# Reading the interface of a minibinder for an RMI1 OB-fold protein

The starting design was a 63-residue minibinder with three helices, set against a RecQ mediated genome instability protein 1 (RMI1) OB-fold domain-containing protein from Debaryomycetaceae. All structures and outcomes described here came from model predictions, and none from experiment.

Target sequence: MSEIAIASSNSFDSAKYVSESASVTKEPVLFHILHIINISKSRLSQRDDWLEYSDPNSASVDRLNKSKKMVREVNIDDDGPIVSAFDVYKLLLQDSHKNVCYAFEKEPLRFLRDQRQSTGTPLPIRLGGKLLVKKDTPVWNGVLFLENRQCTYLGVDANDPLNAQLNTGLVEKYIAILDQELKS

Starting binder: MKKYLRKLLKFLEKEAKNIQKEMDNPPSYAEFFGVDPESYTKALYNEFVEIQEAIEILKKILK

Backbone model:
């Protein structure tokens, strides 16, 4: 039995990790990545990104992108300092037993920044990919804190029905999510 | 290093407010992910508790 098959049979019961102190996971668990949120960008900015993606006529790669570049260039020159926004992601994960938990990247996770995984959308990767989270991963109150050494990203299985469920109607879904978060 | 930690504190405080809003008005979009709304709400509550603890630790470090 492969290490991946073993991890897929394990469950992540967040109640086991509700404690007064930090803990580590006791076994490897295979998760699906259901949702990705960039907590270093405003929800409004992310909503604008989805609108731009959905309306290629108004955002057209050639003309509007050129205008946006000119405006940004002027602002950067006036400001002077190099402003680097490190993307910080949180993930909604689900194991094979339907247990869900949130995870924060404790450091920039390489698989979220891999150009070969690029979707061409505001998302850094396709939803529904499998993530192997190894034993001894930091966990507090059922929330995982992920480092690169604890993660093996396995990608999306095209035959997994979750793939179609998560990625169909993606623009409409994310605009609805962001609208609800902005209204609340 | 303190500059980075102040940035992280800012992001976490903003995210805590977002999580609080979601808990006050539970999201309808859990169904997009095929997740039971109660399971989603539990995960959200756990996240809120943890992020508040992280914020308090960072404030002490930066004091």

Binder helix 1 lay along the target's I39 and S40, with its E15 forming salt bridges to target R43 and K90. Helix 2 placed Y29, F32 and F33 around target I177. Helix 3 crossed the target's strands, with Y40 hydrogen-bonded to target Y102, E47 paired with target K90, and E50 against target W140 and V143.

Each candidate mutated the binder and was compared with the parent sequence, meaning the best design up to that point.

## Helix 1 and its neighbour, helix 2

The first candidate, K21E, reversed the charge of a lysine resting on target S184. It was predicted to match the parent sequence and was not kept. E21 had no lasting target contact, which suggested that the lysine's contact was worth little.

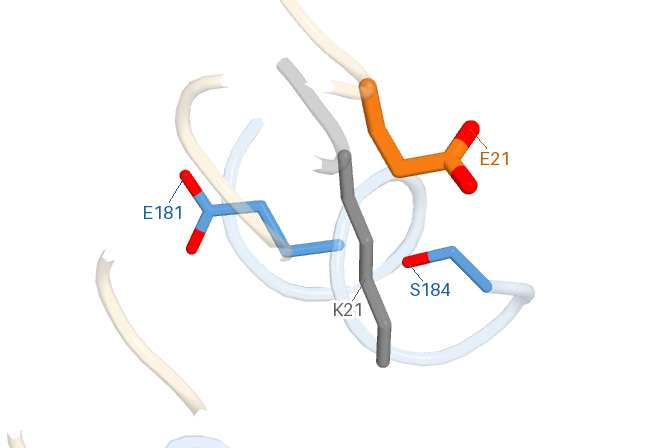
K21E is shown with target E181 and S184, with the old side chain in gray, the new one in orange and target residues in blue. Throughout, dashed lines are the polar contacts of just the one model drawn; the text follows the consensus of the predictions, so the two can differ.

K14S shortened a lysine that only grazed target S42. In predicted binding this was an improvement, and it joined the parent sequence. S14 had no lasting contact, but binder N18 now lay against target R43. Removing a positive charge near that arginine may have helped, although helix 2 also lost contacts.

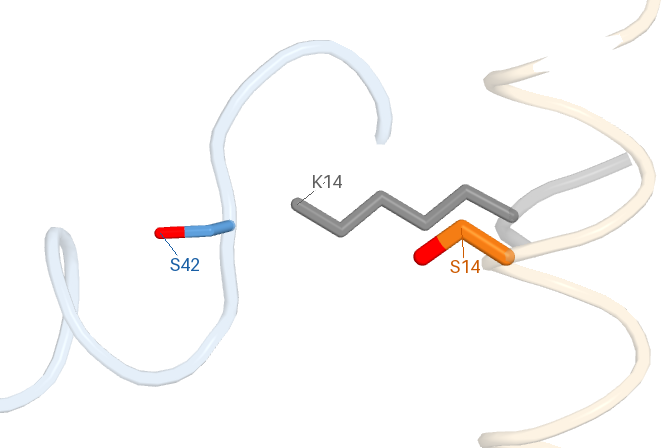
K14S is shown with target S42.

N18V replaced that asparagine beside target R43. With valine in place, the target was predicted to be engaged better, and the mutation was carried forward. V18 touched both R43 and target E181. A small nonpolar group probably suited the hydrocarbon stems of these charged side chains.

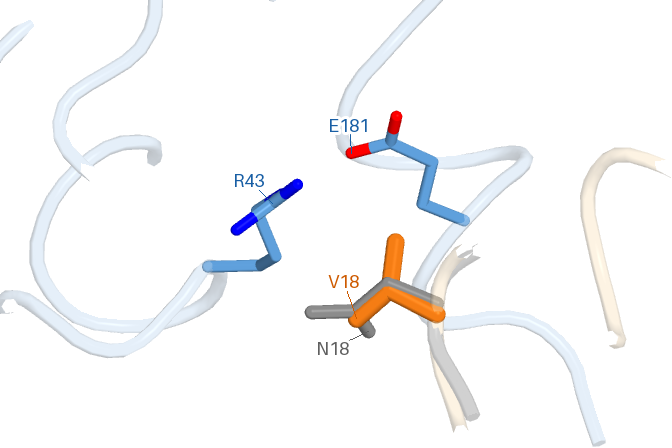
N18V is shown with target R43 and E181.

F32T removed a helix 2 ring that covered target A176 and I177. This variant was predicted to engage the target less strongly than the parent sequence and was dropped. T32 reached target K173 and I177 but left A176. A small, polar threonine probably buried less of this nonpolar patch.

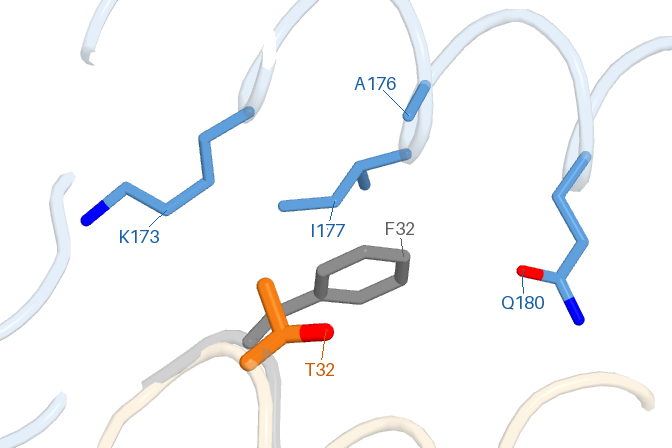
F32T is shown with target K173, A176, I177 and Q180.

V18W enlarged the valine lying on target R43 and E181. It was predicted to reduce binding, so valine stayed. W18 added a contact with target I177, but binder E22 and Y29 came away from E181. Since valine outdid both asparagine and tryptophan, the site appeared to favor a compact hydrophobe.

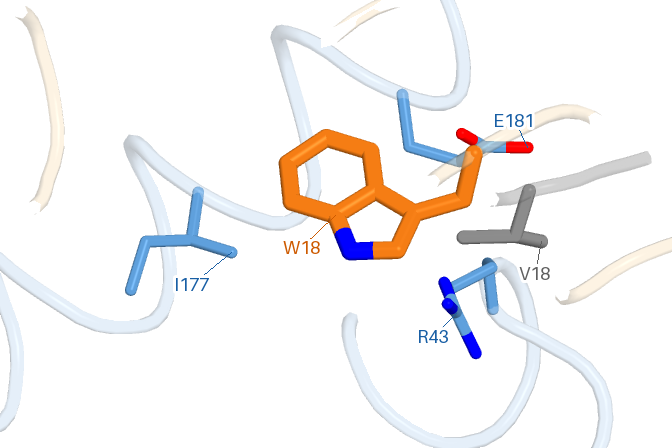
V18W is shown with target R43, I177 and E181.

## Across the helical face and the strands

The next candidate paired K7E, at a lysine with no lasting target contact, with L44F, at a leucine that brushed target Y102. The pair was predicted to underperform the parent sequence and was discarded. Neither new side chain gained a real contact, while binder S28 lost its hydrogen bond to target Q180. The contacts did not reveal which mutation was responsible.

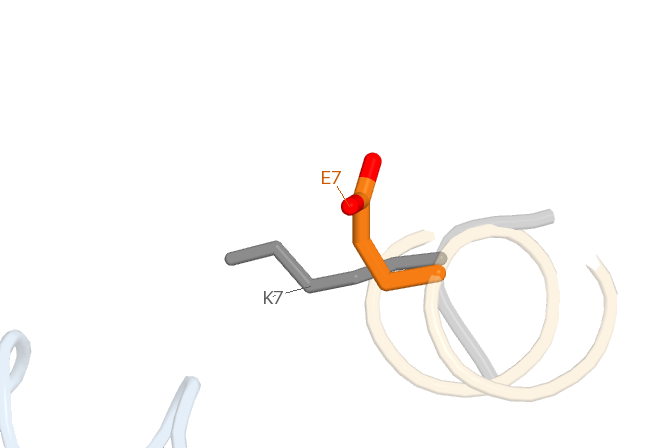
K7E is shown with the old binder laid onto the new pose and no target residue close enough to draw.

E15D, S28T and L44W came together. E15 had touched target I39 and paired with R43 and K90, S28 had hydrogen-bonded to target Q180, and L44 had brushed target Y102. In predicted binding, the set was a large step backward and was rejected. D15 kept both salt bridges, T28 lost the hydrogen bond, and W44 still only skimmed Y102. The missing bond or the bulk at position 44 could have mattered, but neither was isolated.

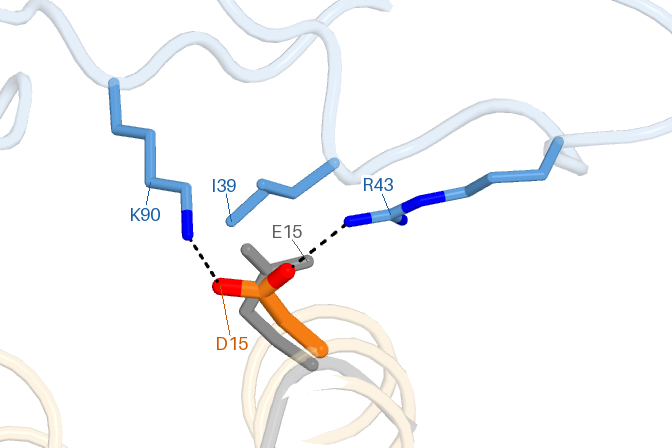
E15D is shown with target I39, R43 and K90.

Another candidate combined Y4F, F33W and E47A. Y4 had no lasting contact, F33 sat on target H35, L92 and I177, and E47 lay on target Y102 and F104 while pairing with K90. With these in place, the target was predicted to be engaged far worse, and the parent sequence stood. The binder shifted: F4 found target V88 and E105 through P108, W33 left I177, and A47 kept only Y102. Losing the salt bridge or crowding position 33 plausibly outweighed the new contacts.

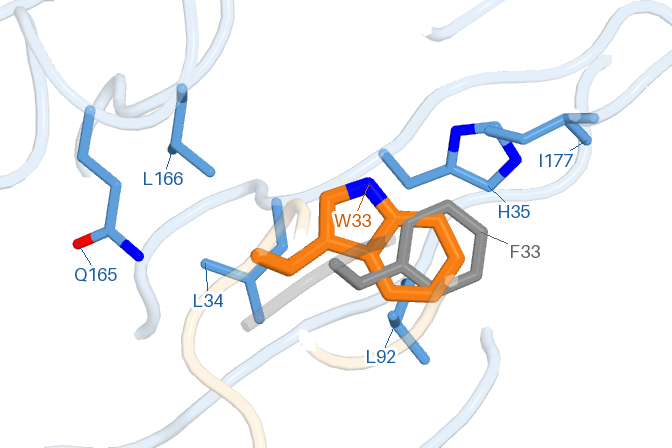
F33W is shown with target L34, H35, L92, Q165, L166 and I177.

Y29I, Y40S and I51L followed. Y29 had rested on target Q180 and E181, Y40 on target L92 and Y102 with a hydrogen bond to the latter, and I51 on target F104. The variant was predicted to engage the target about as strongly as the parent sequence and was not adopted. I29 touched H35, I177 and E181, S40 only grazed V100, and L51 stayed on F104. Binder A30 reached target L92, perhaps offsetting the lost ring at position 40.

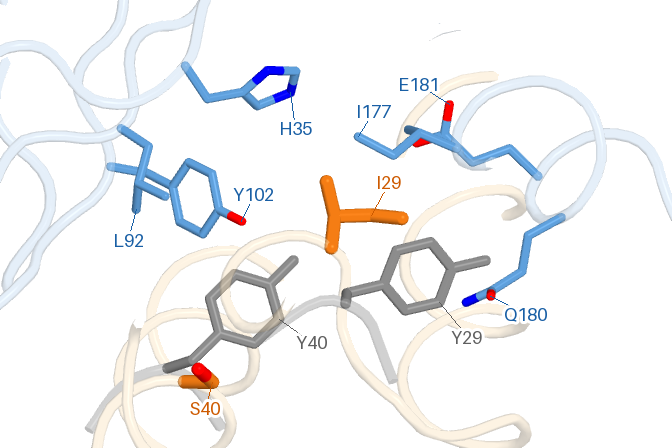
Y29I and Y40S are shown with target H35, L92, Y102, I177, Q180 and E181.

F11I, E15N and Y29F altered the ring on target S40, the glutamate paired with target R43 and K90, and the tyrosine on target Q180 and E181. Together they were predicted to boost binding, and all three entered the parent sequence. I11 touched target I39, S40 and F86, while F29 kept the tyrosine's partners. N15 traded its salt bridges for hydrogen bonds to R43 and the backbone of I39. A closer fit along this loop was a plausible reason, though no single mutation could be credited.

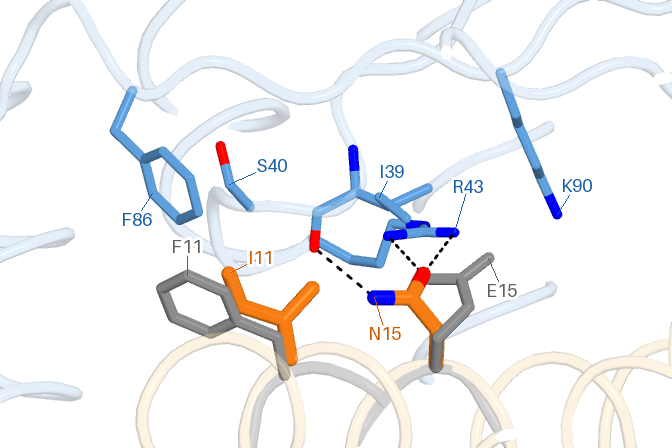
E15N and F11I are shown with target I39, S40, R43, F86 and K90.

## Helix 3 and the flanking positions

A43L enlarged an alanine on target V100 and C101, while E47D shortened the glutamate on target K90, Y102 and F104. The pair was predicted to underperform the parent sequence by a wide margin and was discarded. No reliable binding arrangement emerged, so new contacts could not be read. Leucine may have been too large, or aspartate too short to reach K90.

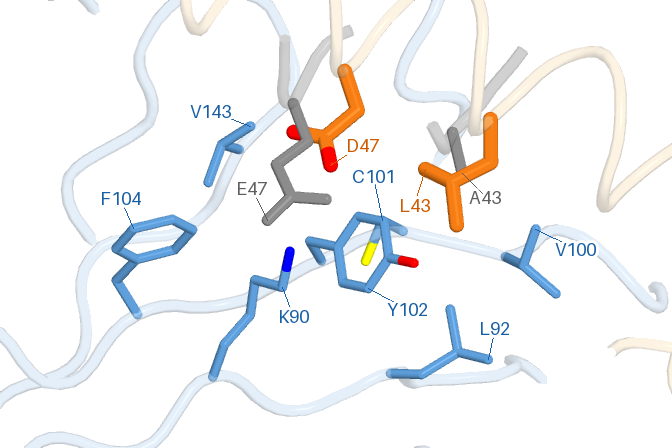
E47D and A43L are shown with target K90, L92, V100, C101, Y102, F104 and V143.

F33Y added a hydroxyl to the ring on target H35, L92 and I177. Alongside it, E50M replaced a glutamate that lay on target W140 and F145 and hydrogen-bonded to N141. In predicted binding the pair was an improvement, and both were carried forward. Y33 kept the same partners, while M50 touched F104, W140, V143 and F145, and binder E53 gained a hydrogen bond to W140. Methionine probably suited this largely aromatic patch better than a charge did, although it was never tested alone.

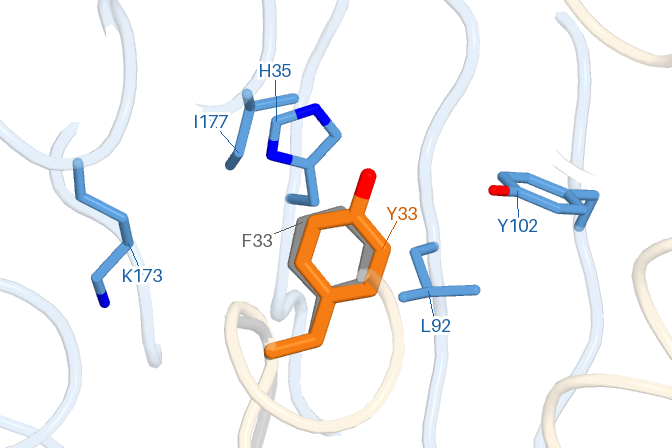
F33Y is shown with target H35, L92, Y102, K173 and I177.

S39E changed a serine resting on target V100. With it in place, the target was predicted to be engaged about as well as before, and the parent sequence remained. E39 also rested on V100, and its charge apparently found no partner.

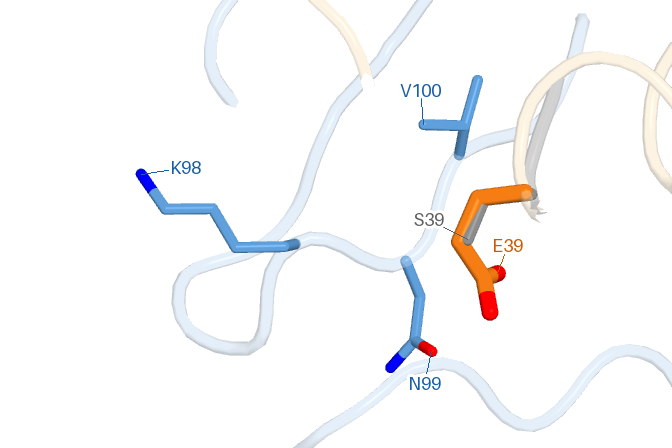
S39E is shown with target K98, N99 and V100.

S39E was then combined with K7R, at the lysine that lacked a lasting contact. This variant was predicted to engage the target about as strongly as the parent sequence and was not kept. E39 again lay on target V100 and R7 only brushed target V83, so neither seemed to add much.

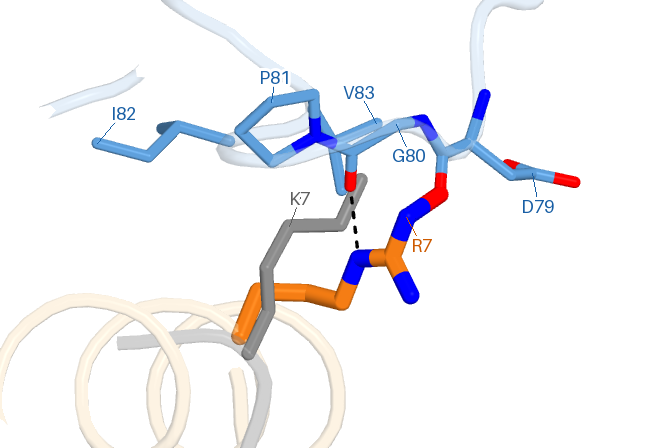
K7R is shown with target D79, G80, P81, I82 and V83.

Y40L replaced the tyrosine that touched target L92 and Y102 and hydrogen-bonded to the latter. It was predicted to leave binding essentially unaltered, and tyrosine stayed. L40 kept both partners without the hydrogen bond, and binder A43 and L44 settled onto Y102. As with the earlier serine, that bond appeared dispensable.

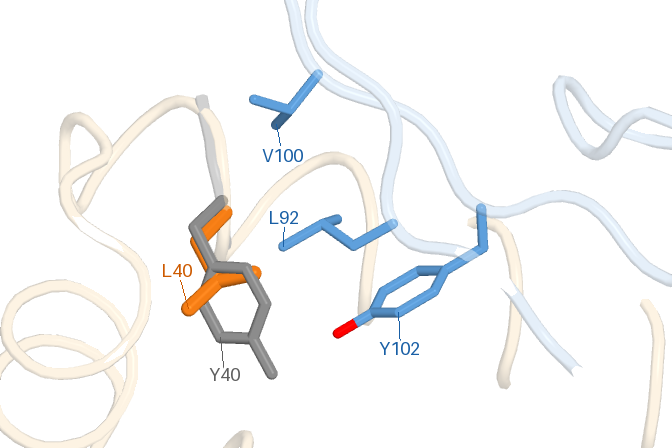
Y40L is shown with target L92, V100 and Y102.

K7R was also tried alone, again replacing a lysine with no lasting contact. It was predicted to match the parent sequence and was not adopted. R7 only skimmed target S84, A85 and F86, consistent with a position at the edge of the interface.

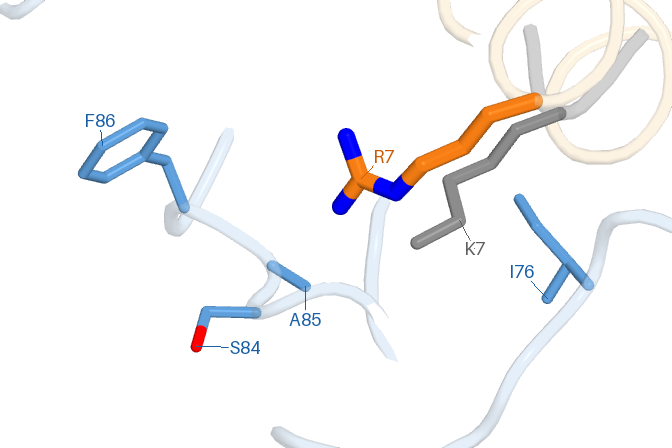
K7R is shown with target I76, S84, A85 and F86.

S39E, at the serine on target V100, was paired with E53G, which removed a side chain that lay on and hydrogen-bonded to target W140. In predicted binding this was neither a clear gain nor a loss, and the parent sequence stood. E39 stayed on V100, while G53 hardly reached W140. Since S39E alone had been neutral, E53 probably contributed little.

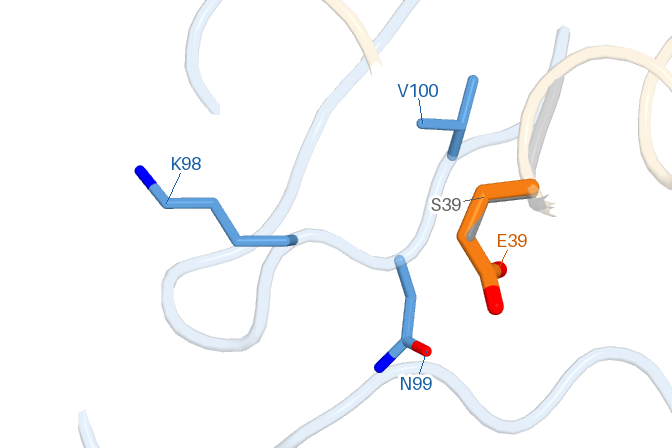
S39E is shown with target K98, N99 and V100.

## What the target wants from a binder

The best design carried F11I, K14S, E15N, N18V, Y29F, F33Y and E50M. It was predicted to bind far better than the starting design, with a confidently modelled interface.

Final binder: MKKYLRKLLKILESNAKVIQKEMDNPPSFAEFYGVDPESYTKALYNEFVMIQEAIEILKKILK

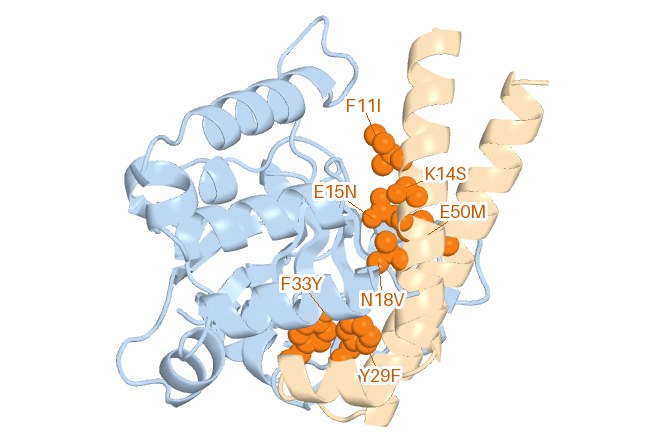
The whole final complex is shown with the target in pale blue, the binder in pale orange and the side chains that differ from the start as orange spheres.

On binder helix 1, the predictions favored serine over lysine at position 14 and a compact hydrophobe at 18, against target R43 and E181. As part of a set, they favored isoleucine at 11 and a neutral hydrogen-bonding residue at 15, beside target I39. On helix 2, they favored rings around target I177, with F32 the best supported and F29 and Y33 arriving in combinations.

On helix 3, the favored arrangement had a small residue at 43, glutamate at 47 reaching target K90, and a flexible hydrophobe at 50 among target F104, W140, V143 and F145. Both candidates that replaced E47 fared far worse in prediction, though each carried other mutations. Binder positions 21, 39, 40 and 53 tolerated the changes tried, and position 7 accepted arginine.

The predictions argued against tryptophan at 18 and threonine at 32. On weaker evidence from combined mutations, they also discouraged tryptophan at 33, large aromatics at 44, and disturbing the hydrogen bond from binder S28 to target Q180.